The target is an Immunity protein 35 domain-containing protein from Burkholderiaceae.

Target sequence: MELTAERAKEIAQHAITKAGWDGNDAIVVDEYTQEFDVGWVFYYQSARFLETGEFGFSLVGNAPVFVSRQDGYTAFISYLRPVVESIEAFRACGDANAYQVGKVRLTGWLPGADRVEAIQLVRKFASLSLEGAKQAVDCCLASQNADIDTSDVASAKDLVARLAEIGFLSAVVYRSAVA

Starting nanobody, numbered sequentially along the chain: QVQLQESGGGLVQAGGSLTLSCAVSGLTFSNYIMGWFRQAPGKEREFVAAIDVSSGKTYYTDSVKGRFTISRDNAKNTVFLQMNSLKPEDTAVYYCAAIRFLTSPSGKPLLPEVYWGQGTQVTVSS

All structures and outcomes described here are computational predictions, and none is an experimental measurement.

According to the model, S104G in the binder's CDR3 probably enhances recognition of the target. Ser104 makes no stable contact, while Gly104 just grazes the target's helical residues Glu31 and Tyr32. The binder's Pro105 and Leu110 also begin to pack against Glu31, suggesting that glycine's backbone freedom lets the loop settle closer. This variant becomes the baseline.

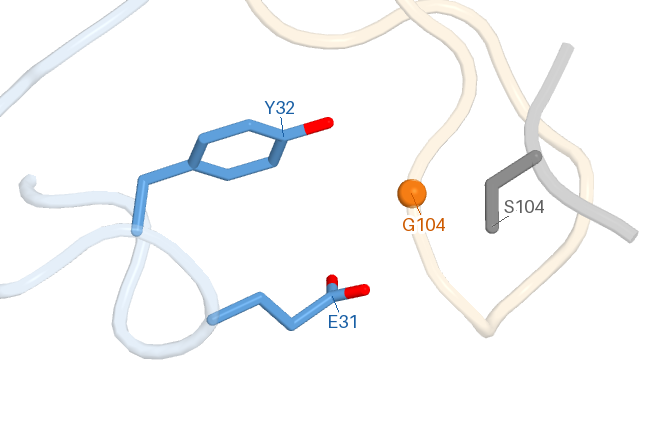
S104G near the target's Glu31 and Tyr32, with the old side chain in gray, the new residue in orange and target residues in blue. In every panel, a dashed line is a polar contact in that particular model; the discussion ignores those that don't recur across predictions.

After L111E, also in CDR3, the binder is predicted to bind far more loosely. Leu111 rests against the target's Tyr32 and Tyr43, whereas the glutamate variant cannot be placed reliably. A carboxylate is costly to strip of water and probably suits this aromatic surface poorly. Leucine stays.

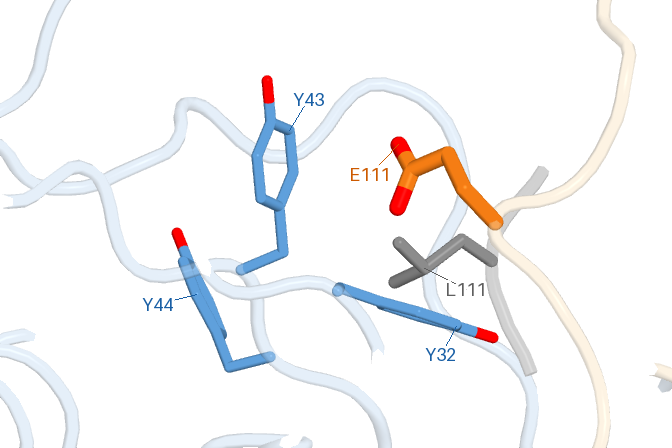
L111E with the target's Tyr32, Tyr43 and Tyr44.

The binder bearing P112Y is expected to hold the target less well than the baseline. Pro112 in CDR3 lies against Val60 in a target loop, and with tyrosine the model finds no convincing arrangement. Proline may be needed for its compact shape or its restraint on the backbone, and it is retained.

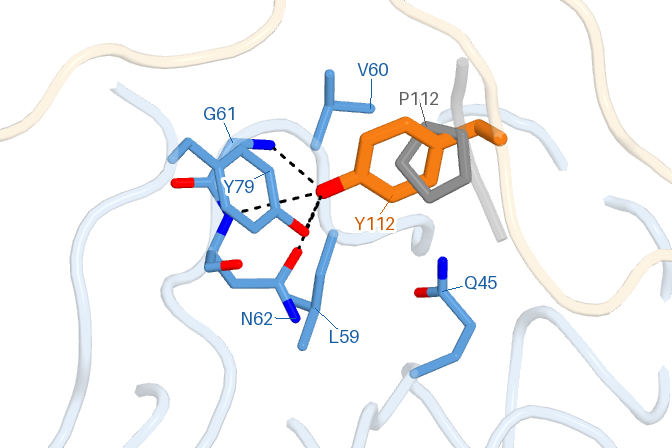
P112Y with the target's Gln45, Val60, Tyr79 and nearby residues.

Compared with the baseline, the CDR1 swap I33T is predicted to bind worse. Both isoleucine and threonine touch the target's Phe55, so no contact disappears. Threonine is smaller and more polar, however, and presumably offers the ring less hydrophobic surface. The swap is dropped.

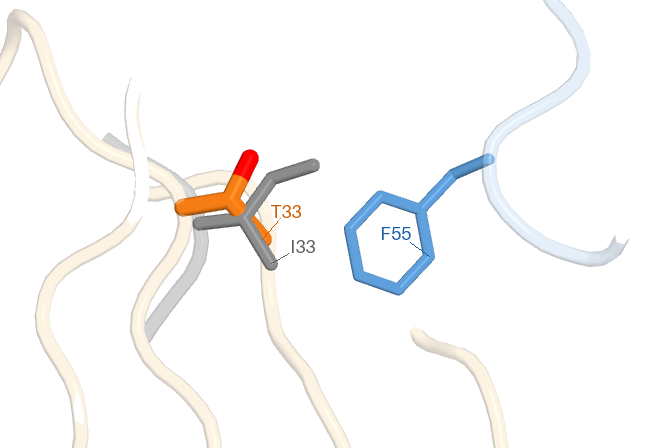
I33T beside the target's Phe55.

With L111W, the binder's computed binding strength is about unchanged. Tryptophan preserves leucine's packing on the target's Tyr32 and Tyr43 and adds a backbone hydrogen bond to Tyr32. The binder's Ser106 and Pro109 gain hydrogen bonds to Glu31 and Tyr32, respectively, and Pro109 reaches Leu50. In exchange, its Pro105 and Leu110 leave Glu31, and Leu110 also leaves Val29. These changes seem to cancel. The position tolerates a larger hydrophobic group, but the baseline keeps leucine.

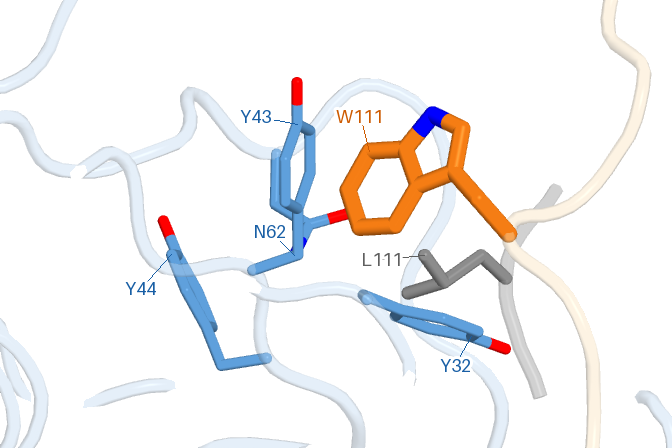
L111W with the target's Tyr32, Tyr43, Tyr44 and Asn62.

The model indicates that G104I probably impairs recognition. Like glycine, isoleucine only brushes the target's Glu31 and Tyr32. The binder's Pro109 gains the target's Leu50, but Pro105 loses Glu31, and Leu110 loses both Val29 and Glu31. L111W sheds the same packing without penalty, though it gains hydrogen bonds that this variant lacks. Since glycine outperforms both serine and isoleucine, the loop may favor flexibility or minimal bulk here. Gly104 remains.

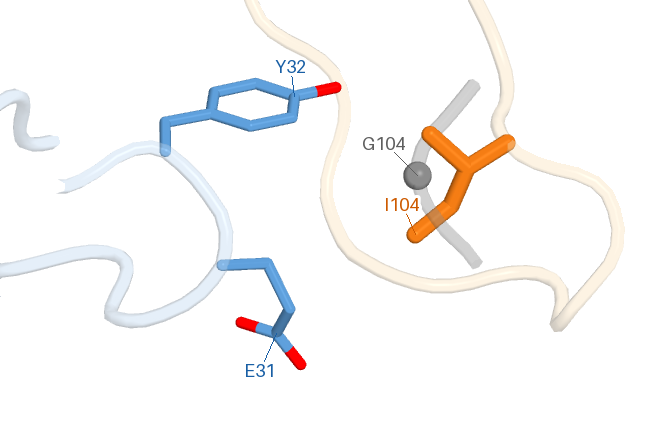
G104I near the target's Glu31 and Tyr32.

After F101Y in CDR3, the modelled binder likely binds tighter. Phe101 packs against the target's Phe49, Phe55 and Ser58. Tyrosine keeps the aromatic contacts and forms a hydrogen bond with Ser58, plausibly through its added hydroxyl. Further along the binder's loop, Pro105 meets the target's Tyr32 and Ser106 bonds to Glu31 through backbone and side-chain interactions, although Pro109 loses Phe49. The benefit may therefore be both local and indirect. Tyr101 joins Gly104 in the baseline.

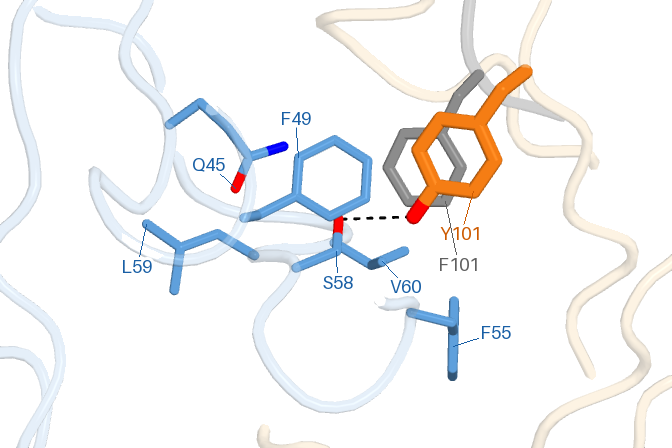
F101Y among the target's Phe49, Phe55, Ser58 and neighboring residues.

The binder carrying Y59L in CDR2 is predicted to adhere much less well than the baseline. Tyr59 covers the target's Phe55 and Gly56, while leucine reaches only Phe55. Elsewhere, the binder's Tyr101 gains packing on Ser58 and its Pro105 loses Tyr32. Glycine leaves the helix backbone exposed, and a flat ring probably lies over it better than a branched chain does. Tyrosine is kept.

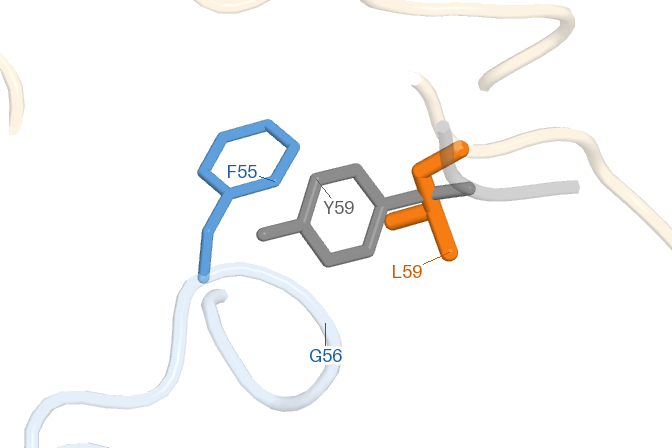
Y59L beside the target's Phe55 and Gly56.

Relative to the baseline, I99L in CDR3 is expected to bind far worse. Ile99 bridges the target's Phe55 and Val60, but leucine retains only Val60. The two side chains are isomers, so the loss points to shape: moving the branch one carbon outward apparently spoils the fit against Phe55. Isoleucine stays.

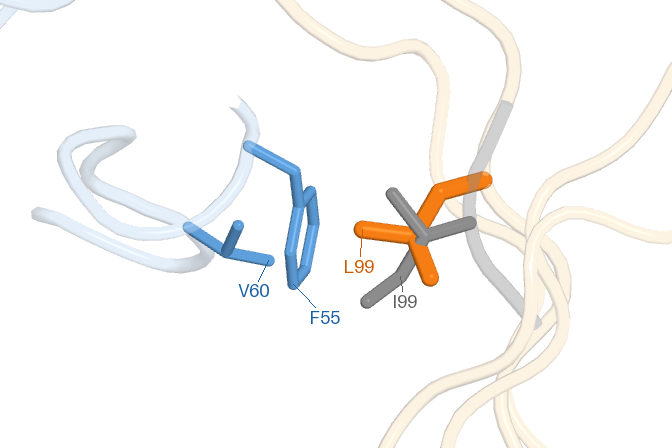
I99L with the target's Phe55 and Val60.

With the Y59E swap, the binder has a much lower predicted affinity. The tyrosine's packing on the target's Phe55 and Gly56 is forfeited, and no dependable binding geometry emerges. Glutamate and leucine differ sharply in polarity yet both fare badly, which suggests that the aromatic ring itself matters. The baseline is unchanged.

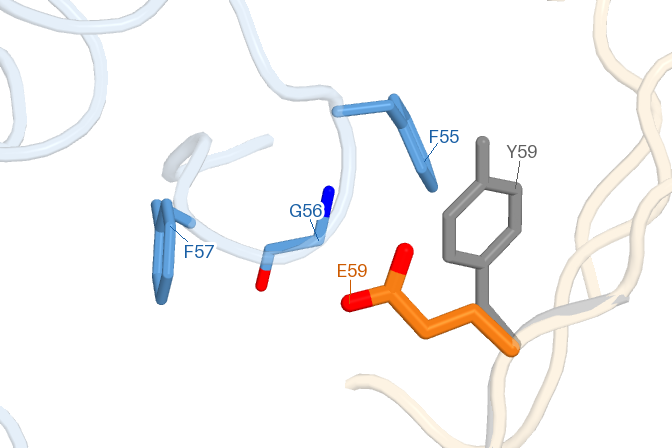
Y59E, superimposed on the earlier design's pose, with the target's Phe55, Gly56 and Phe57.

In the model, L110F in CDR3 probably weakens recognition. Leu110 nestles among the target's Val29, Glu31, Tyr32 and Leu50 and makes a backbone hydrogen bond to Gln45. Phenylalanine only skims Gln45, Phe49 and Leu50. The binder's Pro105 also loses Tyr32, and Ser106 loses its backbone bond to Glu31, although Tyr101 gains packing on Ser58. The rigid ring seems to fit poorly and disturb the surrounding loop, and it is not adopted.

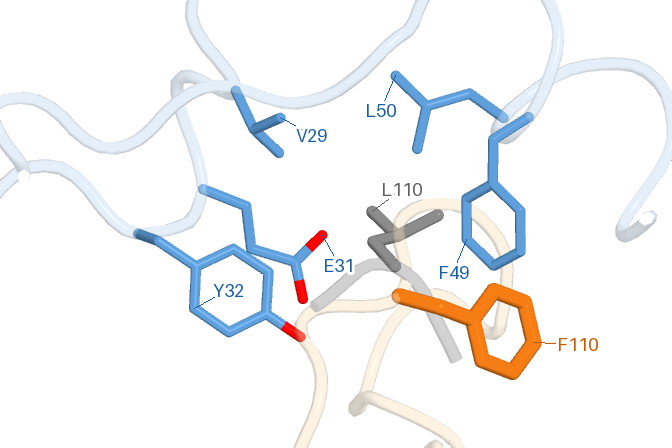
L110F with the target's Val29, Glu31, Tyr32, Phe49 and Leu50.

Following P112M, the binder is expected to bind much more loosely. Where proline sits against the target's Val60, methionine leaves the complex without a trustworthy pose. With both a flexible hydrophobic chain and an aromatic ring faring worse, proline's small size or backbone constraint looks more important than hydrophobicity alone. Pro112 remains.

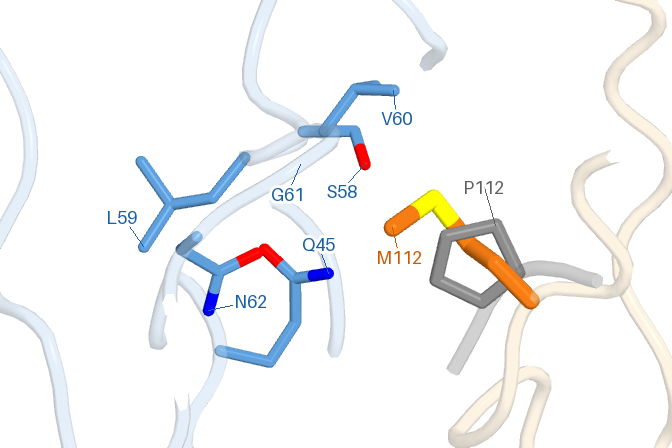
P112M with the target's Gln45 and the stretch from Ser58 to Asn62.

The binder bearing I33E is predicted to grip the target far less well than the baseline. Isoleucine packs on the target's Phe55, whereas the glutamate variant has no well-defined placement. Polar threonine is harmful here and charged glutamate more so, consistent with a need for nonpolar surface beside the ring. Ile33 is retained.

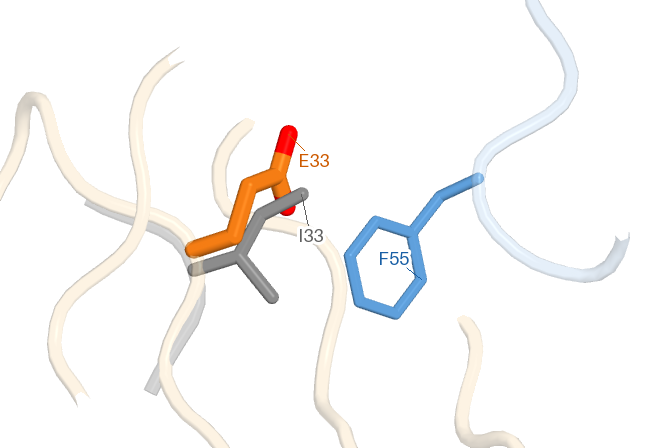
I33E beside the target's Phe55.

Against the baseline, L102P in CDR3 is computed to bind better. Leu102 has no lasting target contact, and proline touches the target's Tyr32 only faintly. The binder's Tyr101 gains packing on Ser58, while its Leu110 loses Glu31. These shifts hardly explain the result, as the same Ser58 contact appears in poorer variants. Proline may instead stiffen the loop in a useful conformation. It enters the baseline.

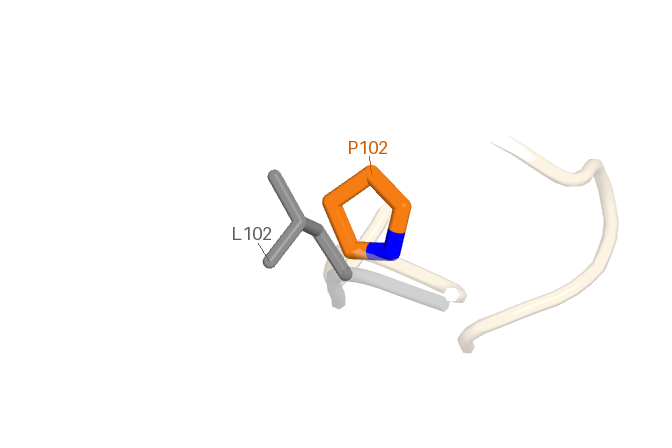
L102P, with no target residue near enough to be drawn.

Carrying T103L in CDR3, the binder has about the same predicted strength. Thr103 makes no consistent contact, and leucine merely brushes the target's Tyr32. Added hydrophobic bulk presumably achieves little with so little surface to cover, and threonine stays.

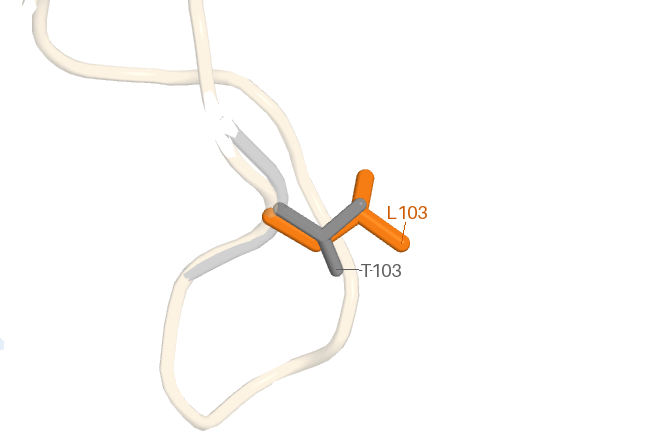
T103L, with no target residue within drawing range.

The best design combines S104G, F101Y and L102P. Its predicted binding is far better than that of the starting nanobody, although confidence in the modelled interface is only moderate.

Final sequence: QVQLQESGGGLVQAGGSLTLSCAVSGLTFSNYIMGWFRQAPGKEREFVAAIDVSSGKTYYTDSVKGRFTISRDNAKNTVFLQMNSLKPEDTAVYYCAAIRYPTGPSGKPLLPEVYWGQGTQVTVSS

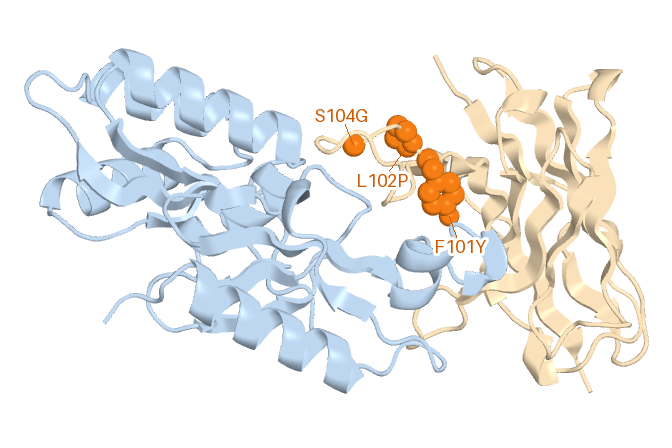
The whole final complex, with the target in pale blue, the binder in pale orange and side chains that differ from the start as orange spheres.

The predictions favor a binder that surrounds the target's Phe55 with closely fitted hydrophobic and aromatic groups: isoleucine at binder positions 33 and 99, a tyrosine at 59 that extends over Gly56, and a tyrosine at 101 that also hydrogen-bonds to Ser58. The binder's Phe47 and Ala50 add packing on Phe55, and its Lys57 forms a salt bridge with Glu54. In the framework, Phe37 meets the target's Val60, Arg45 meets Leu80, and Trp116 meets Tyr79 and Leu80. None of these supporting positions is tested by a swap.

Elsewhere in CDR3, the predictions favor leucine at 110 against the target's Val29 and Leu50, leucine or tryptophan at 111 against Tyr32 and Tyr43, and proline at 112 against Val60. Proline at 102 and glycine at 104 appear to help through loop shape, while the binder's Pro105 and Ser106 engage the target's Glu31. The changes to avoid are negative charge at binder positions 33, 59 and 111, a small polar group at 33, loss of the ring at 59, altered branching at 99, and added bulk at 104, 110 or 112.